User: The target is the IrrE N-terminal-like domain-containing protein from Virgibacillus.

Target sequence: MLTYTRAEEFVYKLLKYLDIQSPRQLNIENISKQLGIKVQYWNYSSELDCYKGRYVMSLELKETMQEQWQEFAHELCHFFWHEGRQEFIPILFLQLQEWQANNFSYHLSVPTFMLQQIDNASPIVIANTFNVEYEFACHRFEMYRNKLYFQGVYHEHYTIGS

Starting binder: MMTEEEKEQLVESLERQIEKLKKELEKEEKKEDGDDDDDDDDFFGDGMSIHQLKIRIPILKLIVEWVLGA

In silico complex, binder last:
């Protein structure tokens, strides 16, 4: 069994709470409705607004459905950190959130636990299955391949002391 | 990288928010007891639906776990 990173564990538990078990359920409409996020589109940078507990996510309009889905996944990370009331968060932590949002988008849109169920995964299979761009799928596949490689070679290194 | 003090402050903030949501959930559940009109247009301005409250509380707990493990 693969060792999950913290982002992978978070995504797994989140998707279990949302009862999302298959790639078909990974889409803007399903997730936004369950979380109570109103999604709208505009020509400016994406942002998340909250008024009296109601969230509105304004997504920068993208040319393809794949890009749009990837943009939603990126902005969704900010929803989770906003739930933590970021009044105390220093500027360094906000910069860390942006890095985490990019990493989060790969793992939310192409979750490791679903990817593990695919025999002979490849970028084209990932792109078609998870409705993401080919280049996005290439990067995600590289992340996954590296994980498999390091788990196979890396196993003894990480088991020291833990 | 967050310091241990920053982690503790963030966790305390999240715990307070969890408690506020639990109280709001109890309040919303009482409204159902006294009124079965379930027009859940939450135009009341500050209400989340019972479904949204039940989803958000465990999500905040997941965030606390994530922060404590960092």
């Amino acid at each position: 069994m693969l060792t999950y990173t913290r982002a992978e564990e978070f995504v797994y538990k989140l998707l279990k709470y949302l009862d999302i078990q298959s790639p078909r359920q990974l889409n803007i409409e399903n997730i936004s409705k369950q979380l109570g996020i109103k999604v709208q589109y505009w020509n400016y940078s994406s942002e998340l607004d909250c008024y009296k507990g109601r969230y509105v996510m304004s997504l920068e309009l993208k040319e393809t459905m794949q890009e749009q889905w990837q943009e939603f996944a990126h902005e969704l990370c900010h929803f989770f950190w906003h739930e933590g009331r970021q009044e105390f968060i220093p500027i360094l932590f906000l910069q860390l959130q942006e890095w985490q949002a990019n990493n989060f988008s790969y793992h939310l849109s192409v979750p490791t636990f679903m990817l593990q169920q695919i025999d002979n995964a490849s970028p084209i299979v990932i792109a078609n299955t998870f409705n993401v761009e080919y280049e996005f799928a290439c990067h995600r596949f590289e992340m996954y391949r590296n994980k498999l490689y390091f788990q196979g070679v890396y196993h003894e290194h990480y088991t020291i002391g833990s | 990288m967050m310091t241990e003090e920053e982690k503790e402050q963030l966790v305390e903030s999240l715990e307070r928010q969890i408690e506020k949501l639990k109280k709001e959930l109890e309040k919303e559940e009482k409204k159902e007891d006294g009124d079965d009109d379930d027009d859940d247009d939450d135009f009341f301005g500050d209400g989340m639906s019972i479904h949204q409250l039940k989803i958000r509380i465990p999500i905040l707990k997941l965030i606390v776990e994530w922060v404590l493990g960092a």

Expert: The structures and binding effects here are model predictions, so experiments could show something different.

User: The first trial makes the binder swaps E6->I, I59->R and L60->F. What happens?

Expert: E6 grazes target P90, I59 lies against target L14 and F80, and L60 meets target E83. Together the swaps are predicted to impair binding, and no reliable pose emerges. Burying arginine's charge in a hydrophobic patch may contribute. The starting design remains the parent.

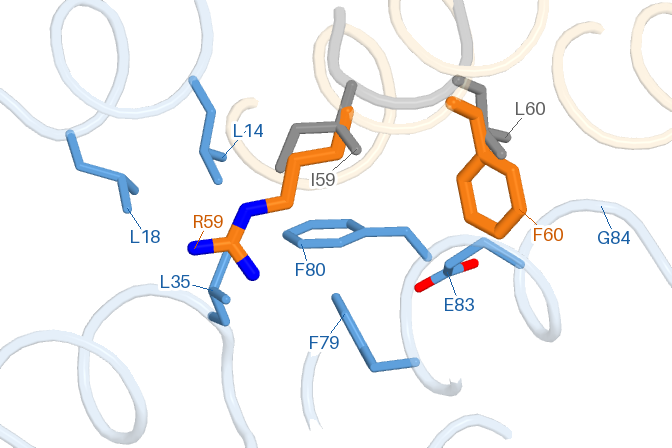
I59->R and L60->F overlaid on the parent's pose near target L14, F80 and E83, with old side chains gray, new ones orange and target residues blue. The close-ups each come from a single predicted structure, whose polar contacts are dashed; only those that persist from model to model count as bonds in the text.

User: What about L10->V, R56->I and A70->R?

Expert: Binder L10 touches target F93, A70 brushes target R6, and R56 rests against target Y55 and F79 while forming a salt bridge with E83. This variant is expected to be a weaker binder and is dropped. Its placement is uncertain, though isoleucine could not preserve that salt bridge.

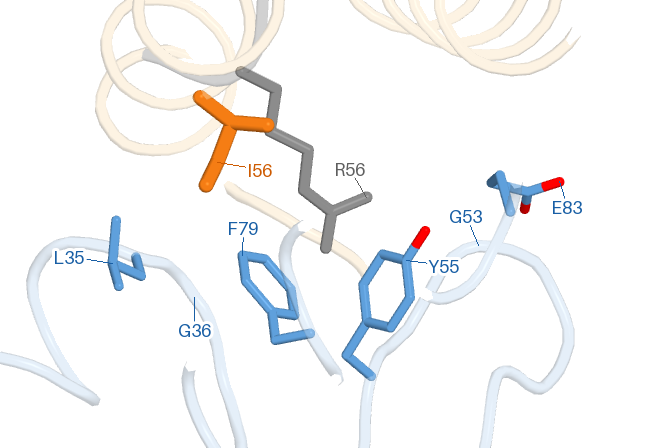
R56->I beside target Y55, F79 and E83.

User: And W66->Y alone?

Expert: W66, in the binder's second helix, contacts target R6 and W81, and its backbone hydrogen-bonds to R6. The swap is computed to be favorable and gives a new parent. Tyrosine keeps those contacts and adds target F10, although binder I55 and G69 lose contacts. The smaller ring may fit better here.

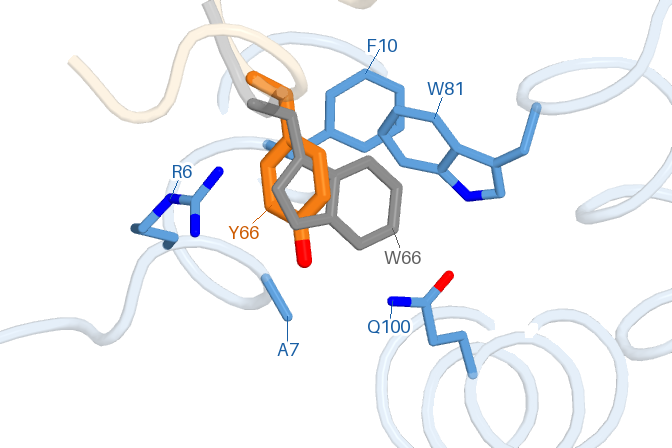
W66->Y among target R6, F10 and W81.

User: How do M48->A, I59->Y and E65->K fare?

Expert: Binder M48 and E65 only skim target G53 and K13, respectively, while I59 nestles against target L14, Y17 and F80. The set is predicted to impair binding severely and is discarded. With no dependable pose, crowding by tyrosine and repulsion between lysines are only possibilities.

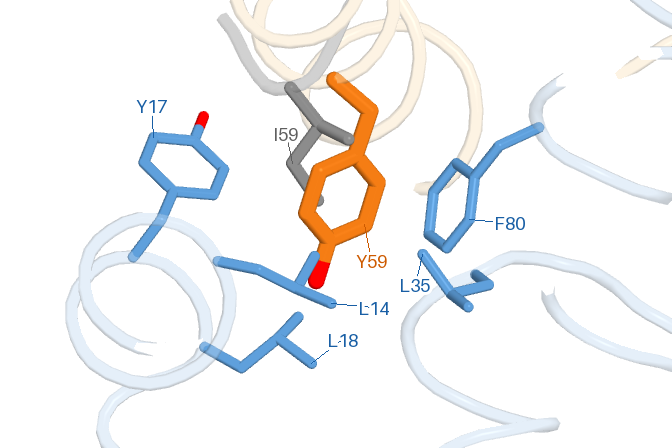
I59->Y near target L14, Y17 and F80.

User: What does R56->Y do?

Expert: Binder R56 hydrogen-bonds to the backbone of target L35 and touches L35, Y55 and F79. A weaker binder is expected, so the parent stays. The variant cannot be placed reliably, but a rigid, neutral ring probably substitutes poorly for arginine's flexible reach and charged tip.

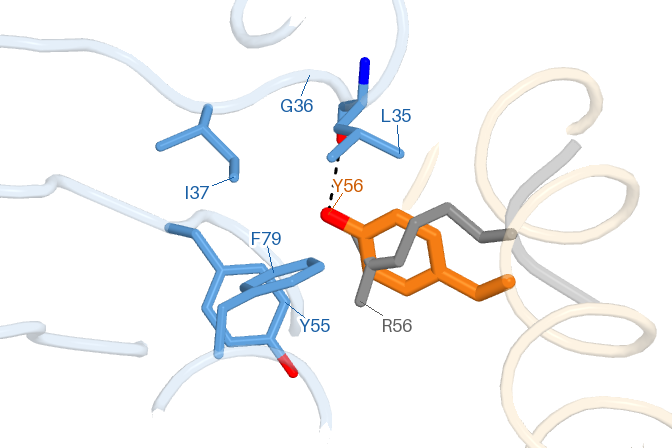
R56->Y near target L35, Y55 and F79.

User: And Q52->D?

Expert: Binder Q52 hydrogen-bonds to the backbone of target K33 and lies against G36. The swap is predicted to improve binding and is kept. Aspartate itself hardly reaches G36, but binder G47, M48 and I55 gain contacts with target R54, G53 and Y17, respectively. The benefit may come from these neighbors settling differently.

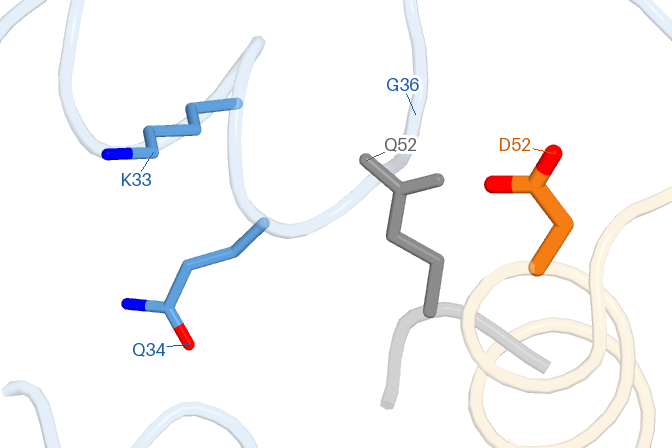
Q52->D beside target K33, Q34 and G36.

User: What about P58->L?

Expert: P58 sits in the binder's second helix, against target Y17. Leucine is computed to be favorable and joins the parent. It still touches Y17, while nearby contacts rearrange and binder I63 picks up target W81. Unlike proline, leucine can donate a backbone hydrogen bond, which probably steadies the helix.

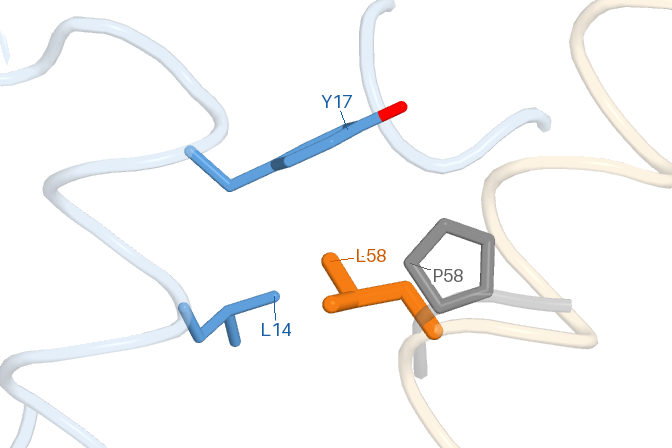
P58->L beside target L14 and Y17.

User: What comes of D52->Q, I55->V and I63->L together?

Expert: Binder D52 grazes target G36, I55 touches target Y17 and L35, and I63 touches target F10 and W81. The result is expected to be a much stronger binder and becomes the parent. Q52 regains its hydrogen bond to target K33, V55 adds target L18, and L63 adds target W99. Binder R56 also gains hydrogen bonds to the target backbone at L35 and G36. The helix may seat more snugly, but no single swap can be credited.

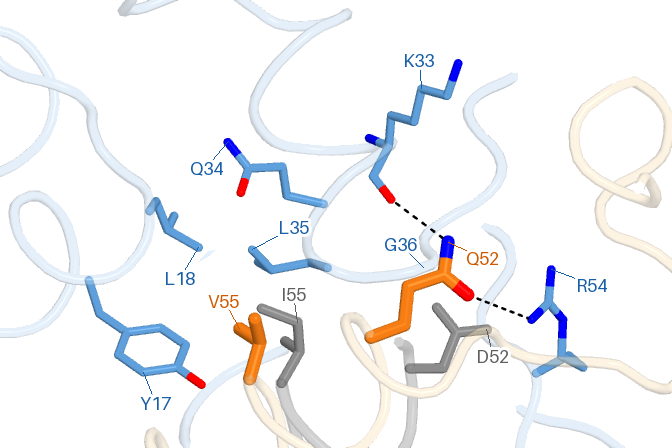
I55->V and D52->Q near target Y17, L18, K33, L35 and G36.

User: Does D42->E matter?

Expert: D42 lies in a binder loop with no lasting target contact. Predicted binding is essentially unchanged, and the parent stays. Glutamate finds no partner either, which likely explains the indifference.

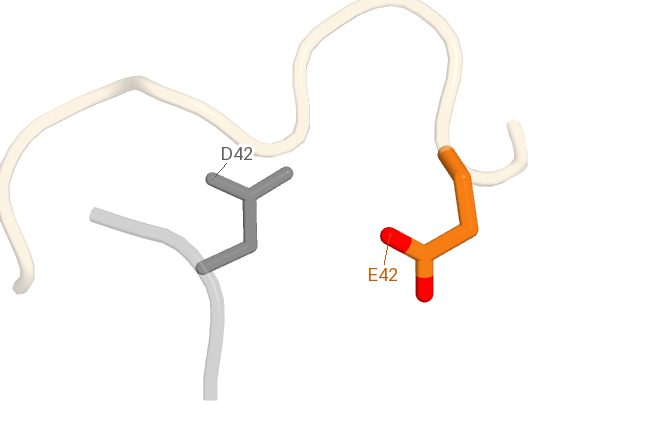
D42->E with the old binder overlaid on the new pose and no target residue close enough to draw.

User: What about D40->N, R56->K and L63->F?

Expert: Binder D40 has no stable partner. R56 hydrogen-bonds to the target backbone at L35, G36 and G53 and pairs with E83, while L63 contacts target F10, W81 and W99. The combination is computed to be strongly unfavorable and is dropped. Lysine keeps the salt bridge but loses those hydrogen bonds, and phenylalanine retains only W81. Either loss could matter.

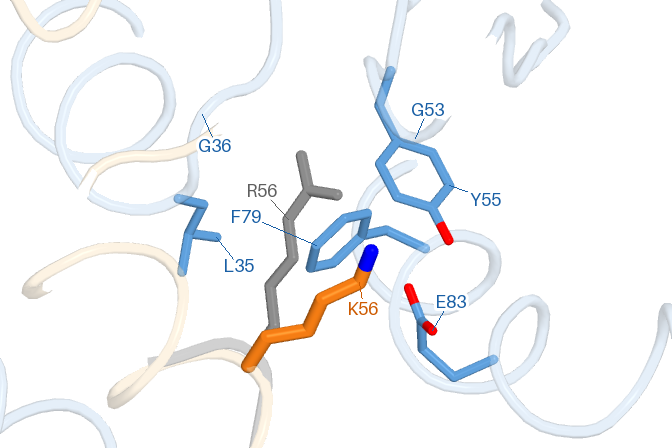
R56->K near target L35, G36, G53 and E83.

User: And R16->S, F44->I and R56->E?

Expert: Binder R16 forms a salt bridge with target E87, F44 makes no lasting contact, and R56 links the target backbone with E83. These swaps are predicted to impair binding and are not kept. The pose moves, S16 loses the bridge, and E56 pairs with target R85 instead. That pairing apparently cannot make up for what both arginines supply.

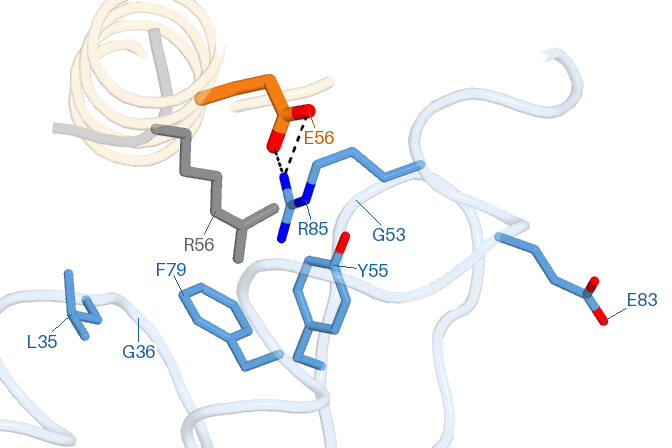
R56->E near target Y55, E83 and R85.

User: How about L10->A, L63->F and E65->K?

Expert: Binder L10 touches target I91 and L92, L63 sits among target F10, W81 and W99, and E65 pairs with target K13. The variant is expected to be a weaker binder, so the parent stands. In a shifted pose, A10 meets target F88, and F63 meets target F80, W81 and G84. K65 lies near target K13, plausibly turning attraction into repulsion, though the swaps' effects cannot be separated.

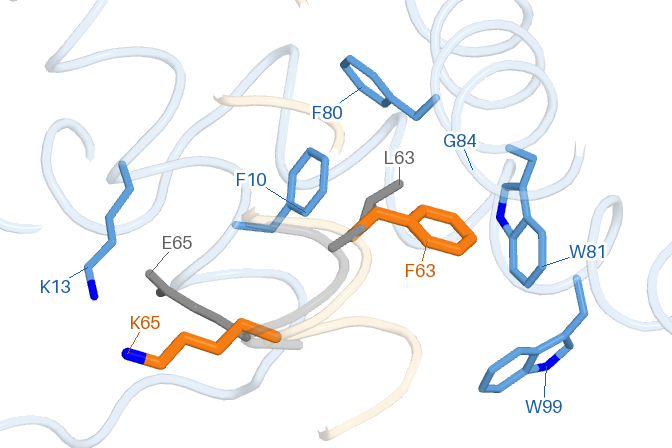
L63->F and E65->K near target F10, K13, W81 and W99.

User: What does Y66->G do?

Expert: Binder Y66 contacts target R6, A7, W81 and W99, hydrogen-bonding to R6 through its backbone and also to W99. The swap is predicted to impair binding sharply and is discarded. Glycine only brushes R6, so it likely leaves this aromatic site empty and may loosen the helix end.

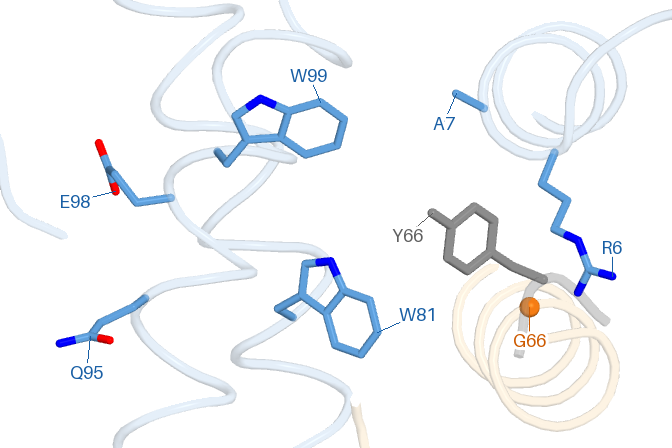
Y66->G near target R6, A7, W81 and W99.

User: And D40->W?

Expert: Binder D40 sits in the loop without a regular target partner. The swap is computed to be about neutral and is not adopted. Even this large ring makes no lasting contact, suggesting the position contributes little.

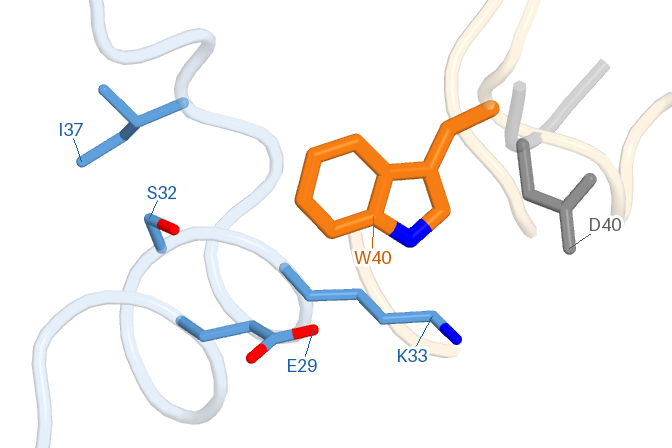
D40->W with target E29, S32, K33 and I37.

User: What about Y66->W in this parent?

Expert: Binder Y66 spans target R6, A7, W81 and W99. Tryptophan is computed to be unfavorable, so tyrosine stays. The larger ring adds target F10 but loses W99, including the hydrogen bond. Tyrosine's shape and hydroxyl seem to matter more than bulk.

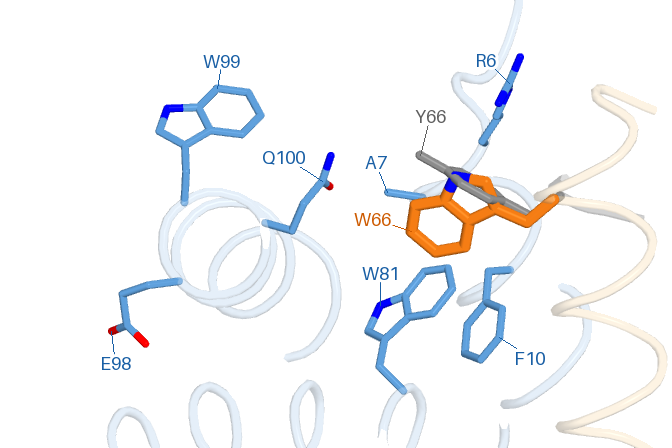
Y66->W among target R6, F10, W81 and W99.

User: How does L62->F fare?

Expert: Binder L62 lies against target F10, K13 and L14. A much weaker binder is expected, and the swap is dropped. Phenylalanine touches the same residues, but binder L63 loses target F10, E65 loses its salt bridge, and R56 loses its hydrogen bond to target G36. The ring may wedge the helix out of place.

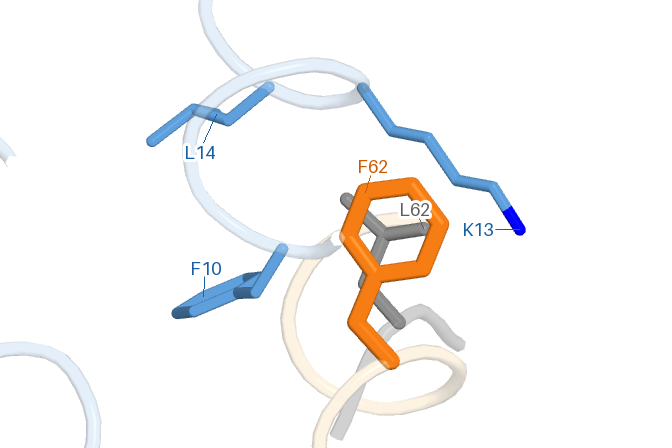
L62->F against target F10, K13 and L14.

User: And Y66->Q?

Expert: The ring of binder Y66 reaches target A7, W81 and W99 as well as R6. Glutamine is predicted to impair binding and is not kept. It hydrogen-bonds to the backbone of target R6 and touches F10, but misses both tryptophans. Polarity alone apparently cannot replace the ring.

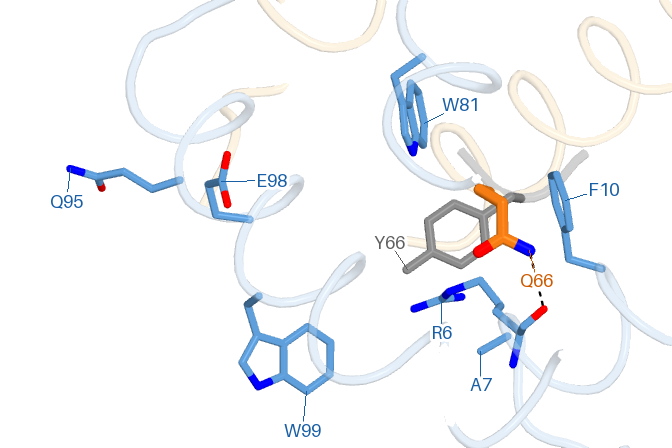
Y66->Q near target R6, F10, W81 and W99.

User: Which design is best overall, and what does this target want?

Expert: The best comes from the eighth trial and is expected to be a much stronger binder than the start. It carries I55->V, P58->L, I63->L and W66->Y, with Q52 restored.

Final binder: MMTEEEKEQLVESLERQIEKLKKELEKEEKKEDGDDDDDDDDFFGDGMSIHQLKVRILILKLLVEYVLGA

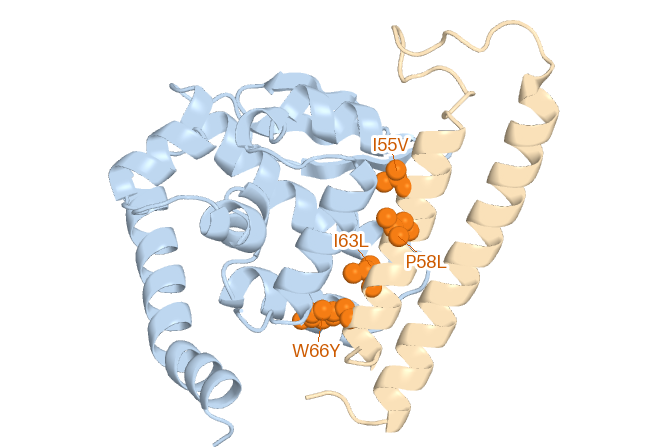
The final complex, with the target pale blue, the binder pale orange and side chains that differ from the start as orange spheres.

The predictions favor an interface carried mainly by the binder's second helix. Aliphatic side chains at binder V55, L58, I59, L62 and L63 cover target F10, L14, Y17, L18, L35, F80 and W81. Tyrosine is preferred at binder position 66, beside target W81 and W99, and arginine at 56, where it reaches both the target backbone and E83. Binder E65 and R16 complement target K13 and E87, though neither is tested alone, while loop positions 40 and 42 appear tolerant.

The predictions argue against proline at binder position 58, phenylalanine at 62, and replacing R56 or Y66. Bulky residues at 59 or 63 and lysine at 65 also look risky, but that evidence comes only from combined swaps.